The target is a Panacea domain-containing protein from Bacillales.

Target sequence: MIMVDNWKGGFYMLSVYTIAKYFLARSVPDSEQAITPLKLQKLVYYAQAWHYTLFNKQLFDEEIEAWVHGPVCPPLYNYYRNYGFEVIKKPRESKEIIKLIGSNKSTKALLEFVWDLYGRHTGKELEDLTHREDPWKKARKNTGDYEHSNNVITLESMKTYYKRSLKGVK

Starting binder, a nanobody numbered sequentially along its chain: EVQLVESGGGLVQPGGSLRLSCAASGGTSSSTYTGWFRQAPGKEREFVAAIRTSSGSTAYADSVKGRFTISADNSKNTAYLQMNSLKPEDTAVYYCAKLSSEFSHDWGQGTLVTVSS

Predicted complex (target, then binder):
Amino acid sequence: MIMVDNWKGGFYMLSVYTIAKYFLARSVPDSEQAITPLKLQKLVYYAQAWHYTLFNKQLFDEEIEAWVHGPVCPPLYNYYRNYGFEVIKKPRESKEIIKLIGSNKSTKALLEFVWDLYGRHTGKELEDLTHREDPWKKARKNTGDYEHSNNVITLESMKTYYKRSLKGVK
Amino acid sequence: EVQLVESGGGLVQPGGSLRLSCAASGGTSSSTYTGWFRQAPGKEREFVAAIRTSSGSTAYADSVKGRFTISADNSKNTAYLQMNSLKPEDTAVYYCAKLSSEFSHDWGQGTLVTVSS
Repeated sequence: MIMVDNWKGGFYMLSVYTIAKYFLARSVPDSEQAITPLKLQKLVYYAQAWHYTLFNKQLFDEEIEAWVHGPVCPPLYNYYRNYGFEVIKKPRESKEIIKLIGSNKSTKALLEFVWDLYGRHTGKELEDLTHREDPWKKARKNTGDYEHSNNVITLESMKTYYKRSLKGVK
Repeated sequence: EVQLVESGGGLVQPGGSLRLSCAASGGTSSSTYTGWFRQAPGKEREFVAAIRTSSGSTAYADSVKGRFTISADNSKNTAYLQMNSLKPEDTAVYYCAKLSSEFSHDWGQGTLVTVSS
């Protein structure tokens, strides 16, 4: 991609890497707000899930798969693979990413919402949460508990489930 | 235990305006977000707008962007939804919510907005 163009009216689609770097830019490595690769995957998953649920539009094009340890975006997994279980450093382009996201008010507000809800939880806590939620569970239908799966967690499955909290049902 | 009371609904002609209010009382709420949702007859409740009270950040559904404005007066624990250029498809019961961590939300009882000629 040679040019990034941030259209009025939301014609440009952000990449999952831009969304991930936003969360990393917000992270505080020596705190509960530190981000490991596992946590990053869950934050990105929740960003897509809530964006689609609230706005009926996906935040990014990359698909989310139902892996053993919860929802995963495979290209993003490969990008941060070398960190293993370690905390990921803030991006060098953190200021640029924050500015880019800030130019789109609805995107910024959505990502702040996701960060406020999930940003203080560990990757393991978020993994456990996704294991109790229908989008991951239904995508794992007919898959063994420890069996690898490339099954896609669909946007409609996300919307169907997360709309329940919007109806006041707990 | 926050109690939310919506007001300002009513009957209005297409192209008209209404201002909805959401007053919070009855508890300590440091809730980060106040949102408006609506439910038309036979339809599911849908997102309209939200404001992050600490920063003033706002988000809008595409269907209302440019026509509706959400705001907050933290000194009164009140959020407002200014609705301009109203259309018949805006007809719905409007609910406000305090959106908090841990997926627990506080809801009002709703206020009816009818847009009809």

All structures and binding effects described here are computed predictions that would need confirming by experiment.

## Mutant 1: A59I

The model says A59I weakens the interface with the target. In the starting binder, our first template, A59 of CDR2 rests against target F55 and S106. The mutant cannot be placed reliably, so its contacts are unknown. Isoleucine may be too bulky and rigid for this spot, and we keep alanine.

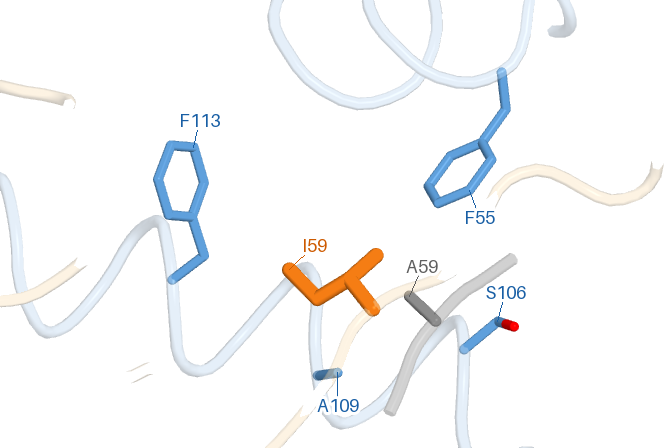
A59I beside target F55, S106, A109 and F113, with the old side chain gray, the new one orange and target residues blue. In every panel, a dashed line is a polar contact in that particular model; the text goes by what most predictions agree on, which may be fewer bonds.

## Mutant 2: S57D/A59T/F103Y

For S57D/A59T/F103Y, the predicted effect on binding is roughly neutral. Binder position 57 trades hydrogen bonds to target K108 and E112 for a salt bridge with K108, and T59 hydrogen-bonds to target S106. In CDR3, F103 only grazes target Y118, whereas Y103 hydrogen-bonds to Y118 and E133 and packs more widely. However, binder Y33 loses its hydrogen bond to target D116. Gains and losses may cancel, and the template stands.

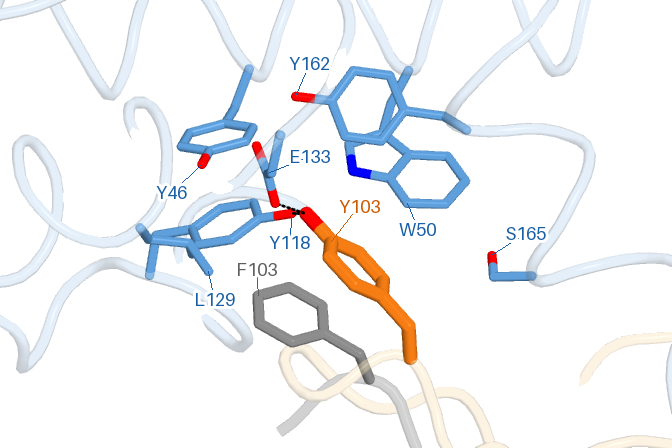
F103Y among target residues including W50, Y118, E133 and Y162.

## Mutant 3: H105F

Predicted binding after H105F is far better than that of the template. In CDR3, H105 lies against target S165, and phenylalanine extends this contact to L166. Elsewhere, binder F37 reaches target L54, and binder E102 hydrogen-bonds to target H121. A nonpolar ring probably suits the leucine surface better than polar histidine does. This mutant becomes the template.

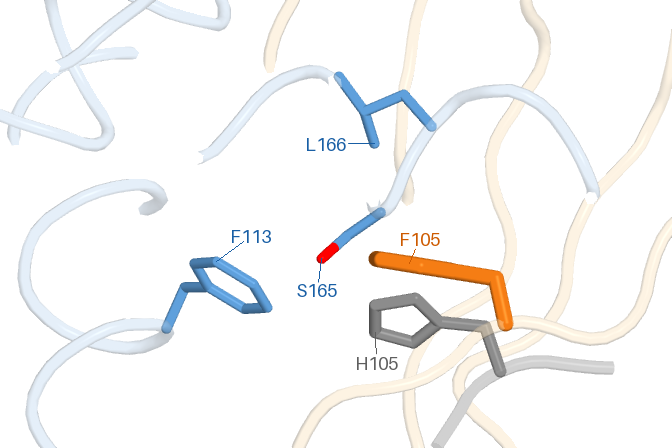
H105F with target F113, S165 and L166.

## Mutant 4: L99F/E102F/D106K

Judged against the template, L99F/E102F/D106K is expected to diminish binding. Binder F99 settles on target F113, which leucine only brushed. F102 gives up glutamate's hydrogen bond to target H121 and lies on L117 and Y118, while binder position 106 has no lasting contact before or after. Binder F103 loses the packing it now has in the template with target Y118 and L129, suggesting that neighboring rings compete for one surface. None of the changes is kept.

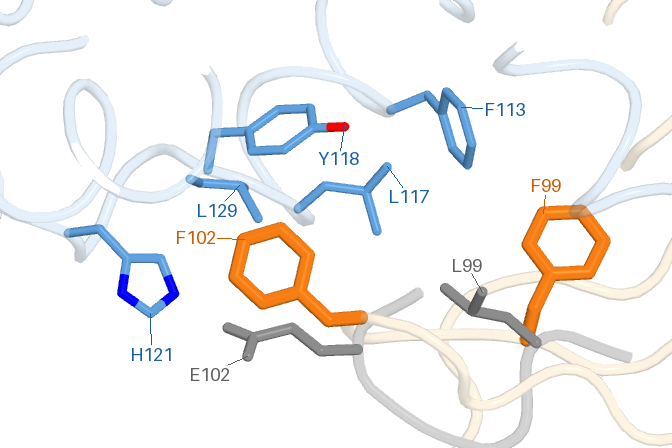
L99F/E102F near target F113, L117, Y118 and H121.

## Mutant 5: S100D

The model says S100D leaves the interface about as strong as before. Neither side chain steadily touches the target. Nearby, binder L99 gains contact with target F113, while hydrogen bonds to target K108 and H121 and a contact with Y118 disappear. The position seems to tolerate a charge without profiting from it, so serine stays.

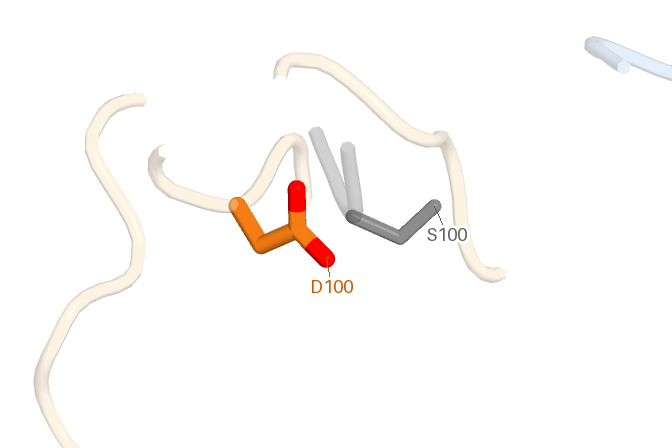
S100D, with the old binder overlaid on the new pose and no target residue near enough to draw.

## Mutant 6: Y33R/T58I/F103I

The prediction for Y33R/T58I/F103I is strongly unfavorable. In the template, Y33 of CDR1 packs against target F113 and D116, hydrogen-bonding to D116 and the F113 backbone. Binder F103 covers target L117, Y118 and L129, whereas binder T58 is peripheral. No dependable complex emerges for the mutant. Removing two aromatic rings is a plausible cause, but we cannot separate the three changes. The template is unchanged.

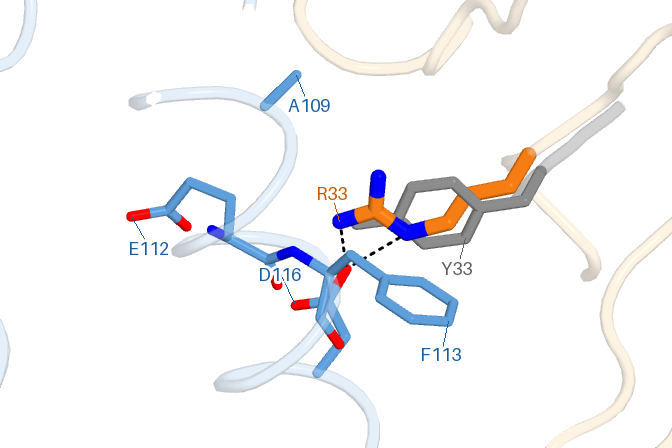
Y33R with target A109, E112, F113 and D116.

## Mutant 7: S55I

Computed binding after S55I is worse than that of the template. S55 in CDR2 skims target E112, and isoleucine finds no stable partner. Binder S57 also loses its hydrogen bonds to target K108 and E112. A hydrophobic side chain may disturb this polar edge while burying nothing in return, so we retain serine.

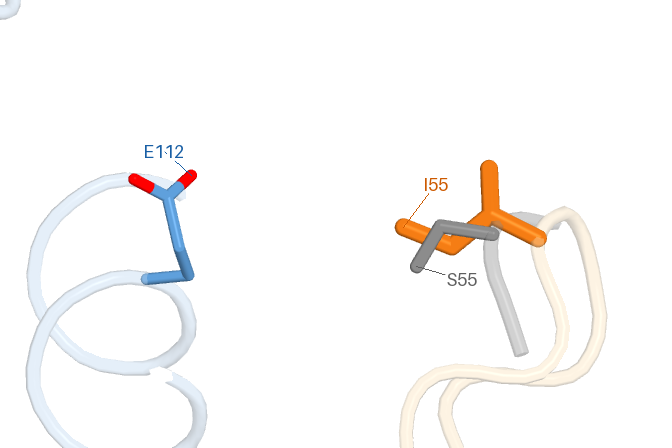
S55I and target E112.

## Mutant 8: Y33W/L99I/S101R

Relative to the template, Y33W/L99I/S101R confers improved predicted binding. Binder W33 loses tyrosine's hydrogen bond to the target backbone but keeps the one to D116, and its larger ring spans target A109, E112, F113 and D116. I99 packs against target F113 and L117, which leucine scarcely reached, while R101, like serine, makes no steady contact. Binder F105 also gains target W50. Fuller packing is the likely benefit, though no change is tested alone. All three enter the template.

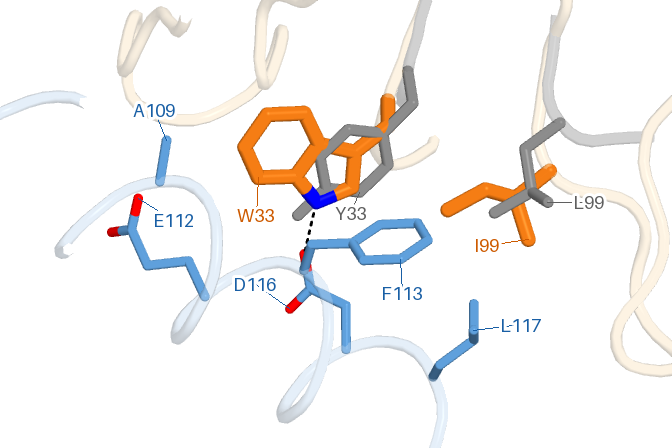
Y33W/L99I with target A109, E112, F113, D116 and L117.

## Mutant 9: R52Y/I99V/F103S

The model says R52Y/I99V/F103S greatly weakens the interface. Tyrosine at binder position 52, in CDR2, still touches target E112 but cannot make arginine's salt bridge with D116. V99 preserves isoleucine's contacts, while S103 keeps target Y118 and lets go of L117, H121 and L129. Binder W33 also loses its hydrogen bond to target D116. The polar and hydrophobic losses probably add up, and we discard the mutant.

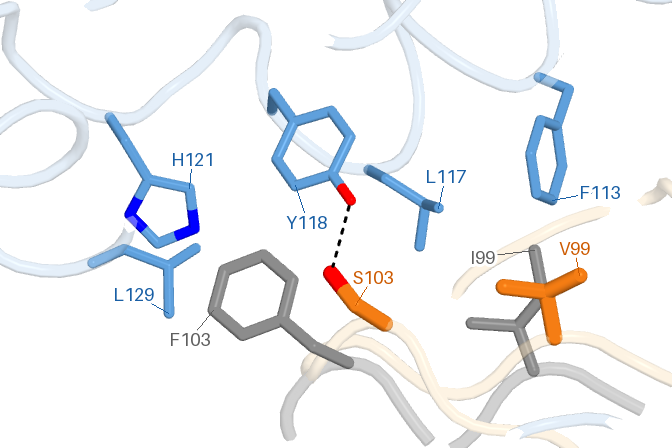
I99V/F103S near target F113, L117, Y118, H121 and L129.

## Mutant 10: W33N/S57H/F103I

For W33N/S57H/F103I, the computed effect on binding is highly unfavorable. The changes replace the binder's broad ring over target F113, its hydrogen-bond partner for target K108 and E112, and its ring on target L117 and Y118. Asparagine is unlikely to cover what tryptophan does, but the mutant's placement is too uncertain to show which change matters most. We keep the template.

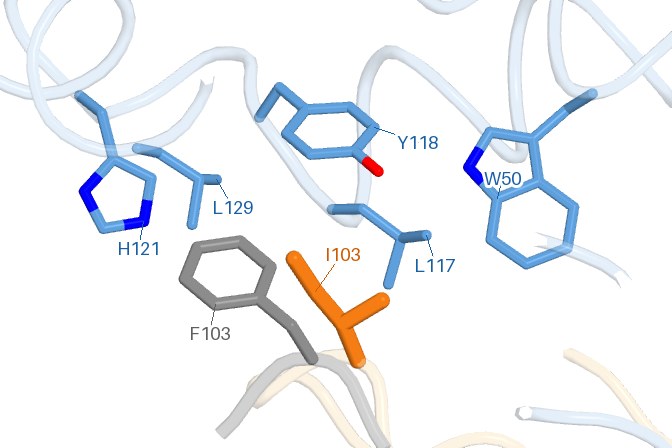
F103I with target W50, L117, Y118, H121 and L129.

## Mutant 11: I99Y

Modelled binding after I99Y is on par with that of the template. Tyrosine holds on to target L117 but not F113, and binder F103 and F105 lose target L117 and L166, respectively. The contacts do not explain why these losses cost so little. With nothing gained, I99 stays.

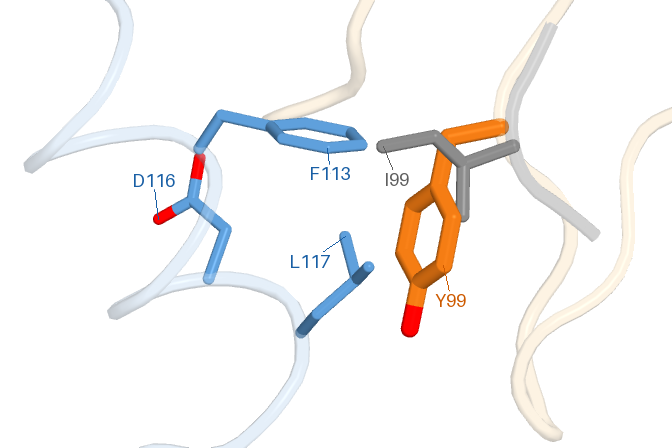
I99Y beside target F113, D116 and L117.

## Mutant 12: T32Y/R52M/I99V

Compared with the template, T32Y/R52M/I99V confers diminished predicted binding. The backbone of binder Y32 hydrogen-bonds to target D116, which threonine hardly touched, and V99 packs as isoleucine does. M52 lies along target E112, F113 and D116 without a salt bridge. As in mutant 9, binder W33 loses some packing and its hydrogen bond to target D116. The new contacts apparently do not replace those of R52 and W33, and the template stands.

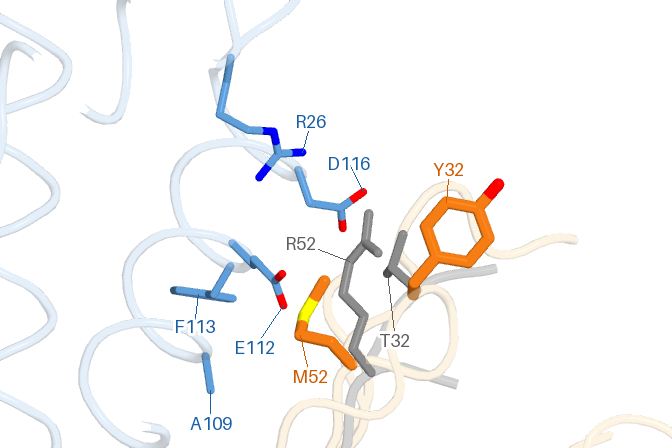
T32Y/R52M with target R26, E112, F113 and D116.

## Mutant 13: W33Y/S55Y/F103Y

The model says W33Y/S55Y/F103Y weakens the interface severely. Returning binder position 33 to tyrosine restores the hydrogen bond to the target F113 backbone but gives up packing with A109 and E112. Binder Y55 finds no partner, and S57 loses its bond to target K108, echoing mutant 7. Y103 packs much as phenylalanine does and hydrogen-bonds to target H121. Positions 33 and 55 are plausible causes, although the contacts hardly account for so large a drop. Nothing is carried forward.

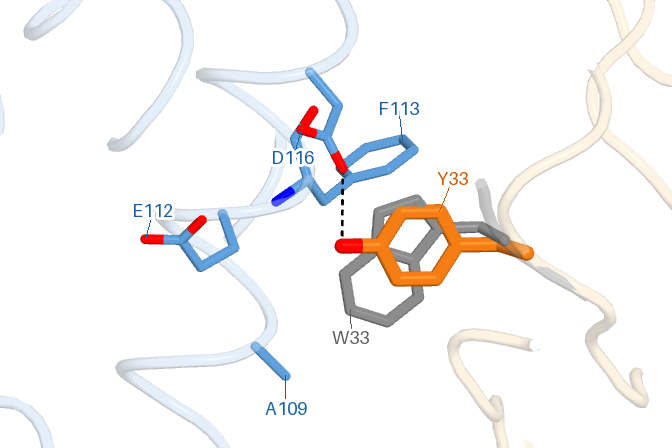
W33Y against target A109, E112, F113 and D116.

## Mutant 14: R52A/A59V/F103V

The prediction for R52A/A59V/F103V is unfavorable. Binder A52 no longer reaches the target, so the salt bridge with D116 is gone. V59 adds target F55 and A109 to its contact with S106. V103 keeps target L117 and Y118, exchanging H121 and L129 for W50. The missing salt bridge is a reasonable suspect, since mutants 9 and 12 lack it too. The template remains.

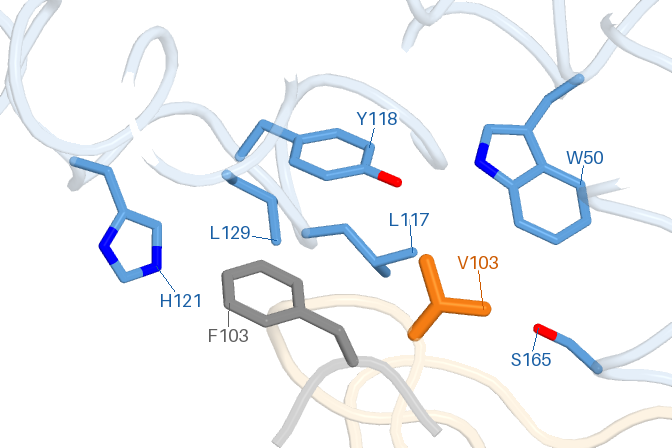
F103V among target W50, L117, Y118, H121, L129 and S165.

## Mutant 15: S57N/A59L/F103Y

Expected binding after S57N/A59L/F103Y is worse than that of the template. Binder N57 hydrogen-bonds to target E112 but no longer to K108. L59 spreads from target S106 onto F55, A109 and L110, and Y103 adds a hydrogen bond to target H121. More contacts need not mean a better fit: crowding at position 59 or the loss of target K108 may outweigh them. We set these changes aside.

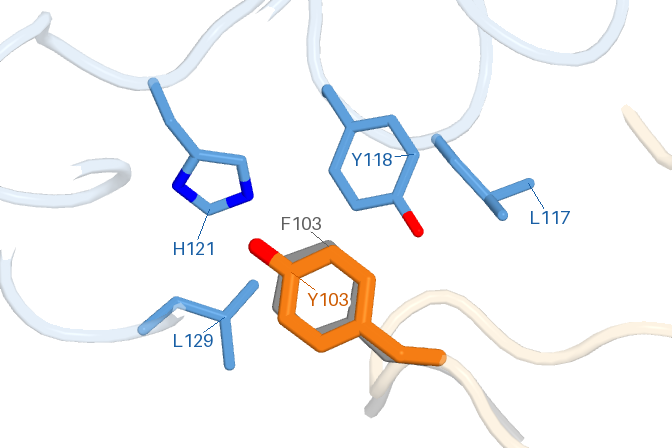
F103Y with target L117, Y118, H121 and L129.

## Mutant 16: S57D/E102S/F103V

Judged against the template, S57D/E102S/F103V is predicted to improve binding. Binder D57 replaces serine's hydrogen bonds with a salt bridge to target K108 and packing against A109. Position 102 has no steady contact either way, and V103 again leaves target H121 and L129 for W50 while keeping L117 and Y118. Binder R52 gains a salt bridge with target E112, and the binder's Y60 backbone hydrogen-bonds to target S106. Better charge pairing may contribute, but S57D and F103V each appear earlier without a net gain, so context seems to matter. All three changes are kept.

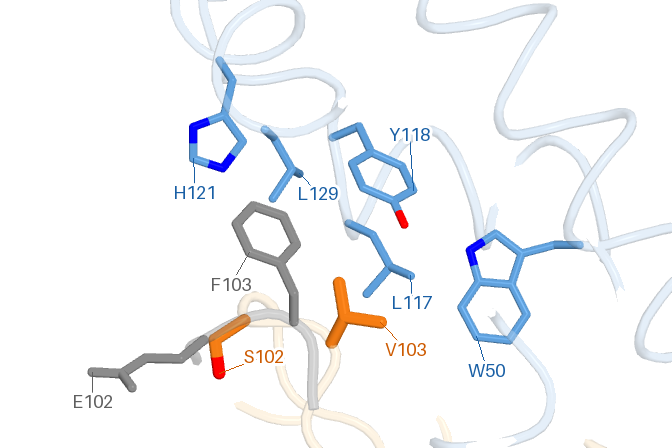
E102S/F103V with target W50, L117, Y118, H121 and L129.

## What the predictions favor

Mutant 16 is the best design overall. It carries Y33W/S57D/L99I/S101R/E102S/F103V/H105F, its interface is confidently modelled, and its predicted binding is far better than that of the starting nanobody.

Final sequence: EVQLVESGGGLVQPGGSLRLSCAASGGTSSSTWTGWFRQAPGKEREFVAAIRTSSGDTAYADSVKGRFTISADNSKNTAYLQMNSLKPEDTAVYYCAKISRSVSFDWGQGTLVTVSS

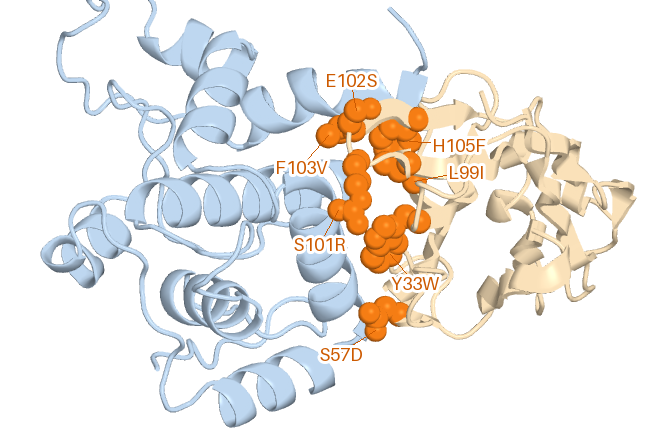
The whole final complex, with the target pale blue, the binder pale orange and side chains that differ from the start as orange spheres.

The predictions favor hydrophobic coverage of the target's helices. The clearest case is phenylalanine at binder position 105, the only change to give a gain by itself, which ends up against target W50, S165 and L166. Tryptophan at 33 covers target F113 while hydrogen-bonding to D116. Position 99 accepts isoleucine or tyrosine, and 103 accommodates phenylalanine or, in the right company, valine against target L117 and Y118. The binder's framework residues F37, F47 and W107, never varied here, extend this surface over target L54, F55 and L166.

Around that core, the predictions favor complementary charges: binder R52 with target E112 and D116, and binder D57 with target K108. In the framework, binder E44 pairs with target K163, and binder D62 with target K57.

They disfavor bulky residues at binder position 55 and larger hydrophobic ones in place of A59. Replacing R52, removing the aromatic ring at 33, or putting serine or isoleucine at 103 also accompanies weaker predicted binding, though those warnings rest on combined changes.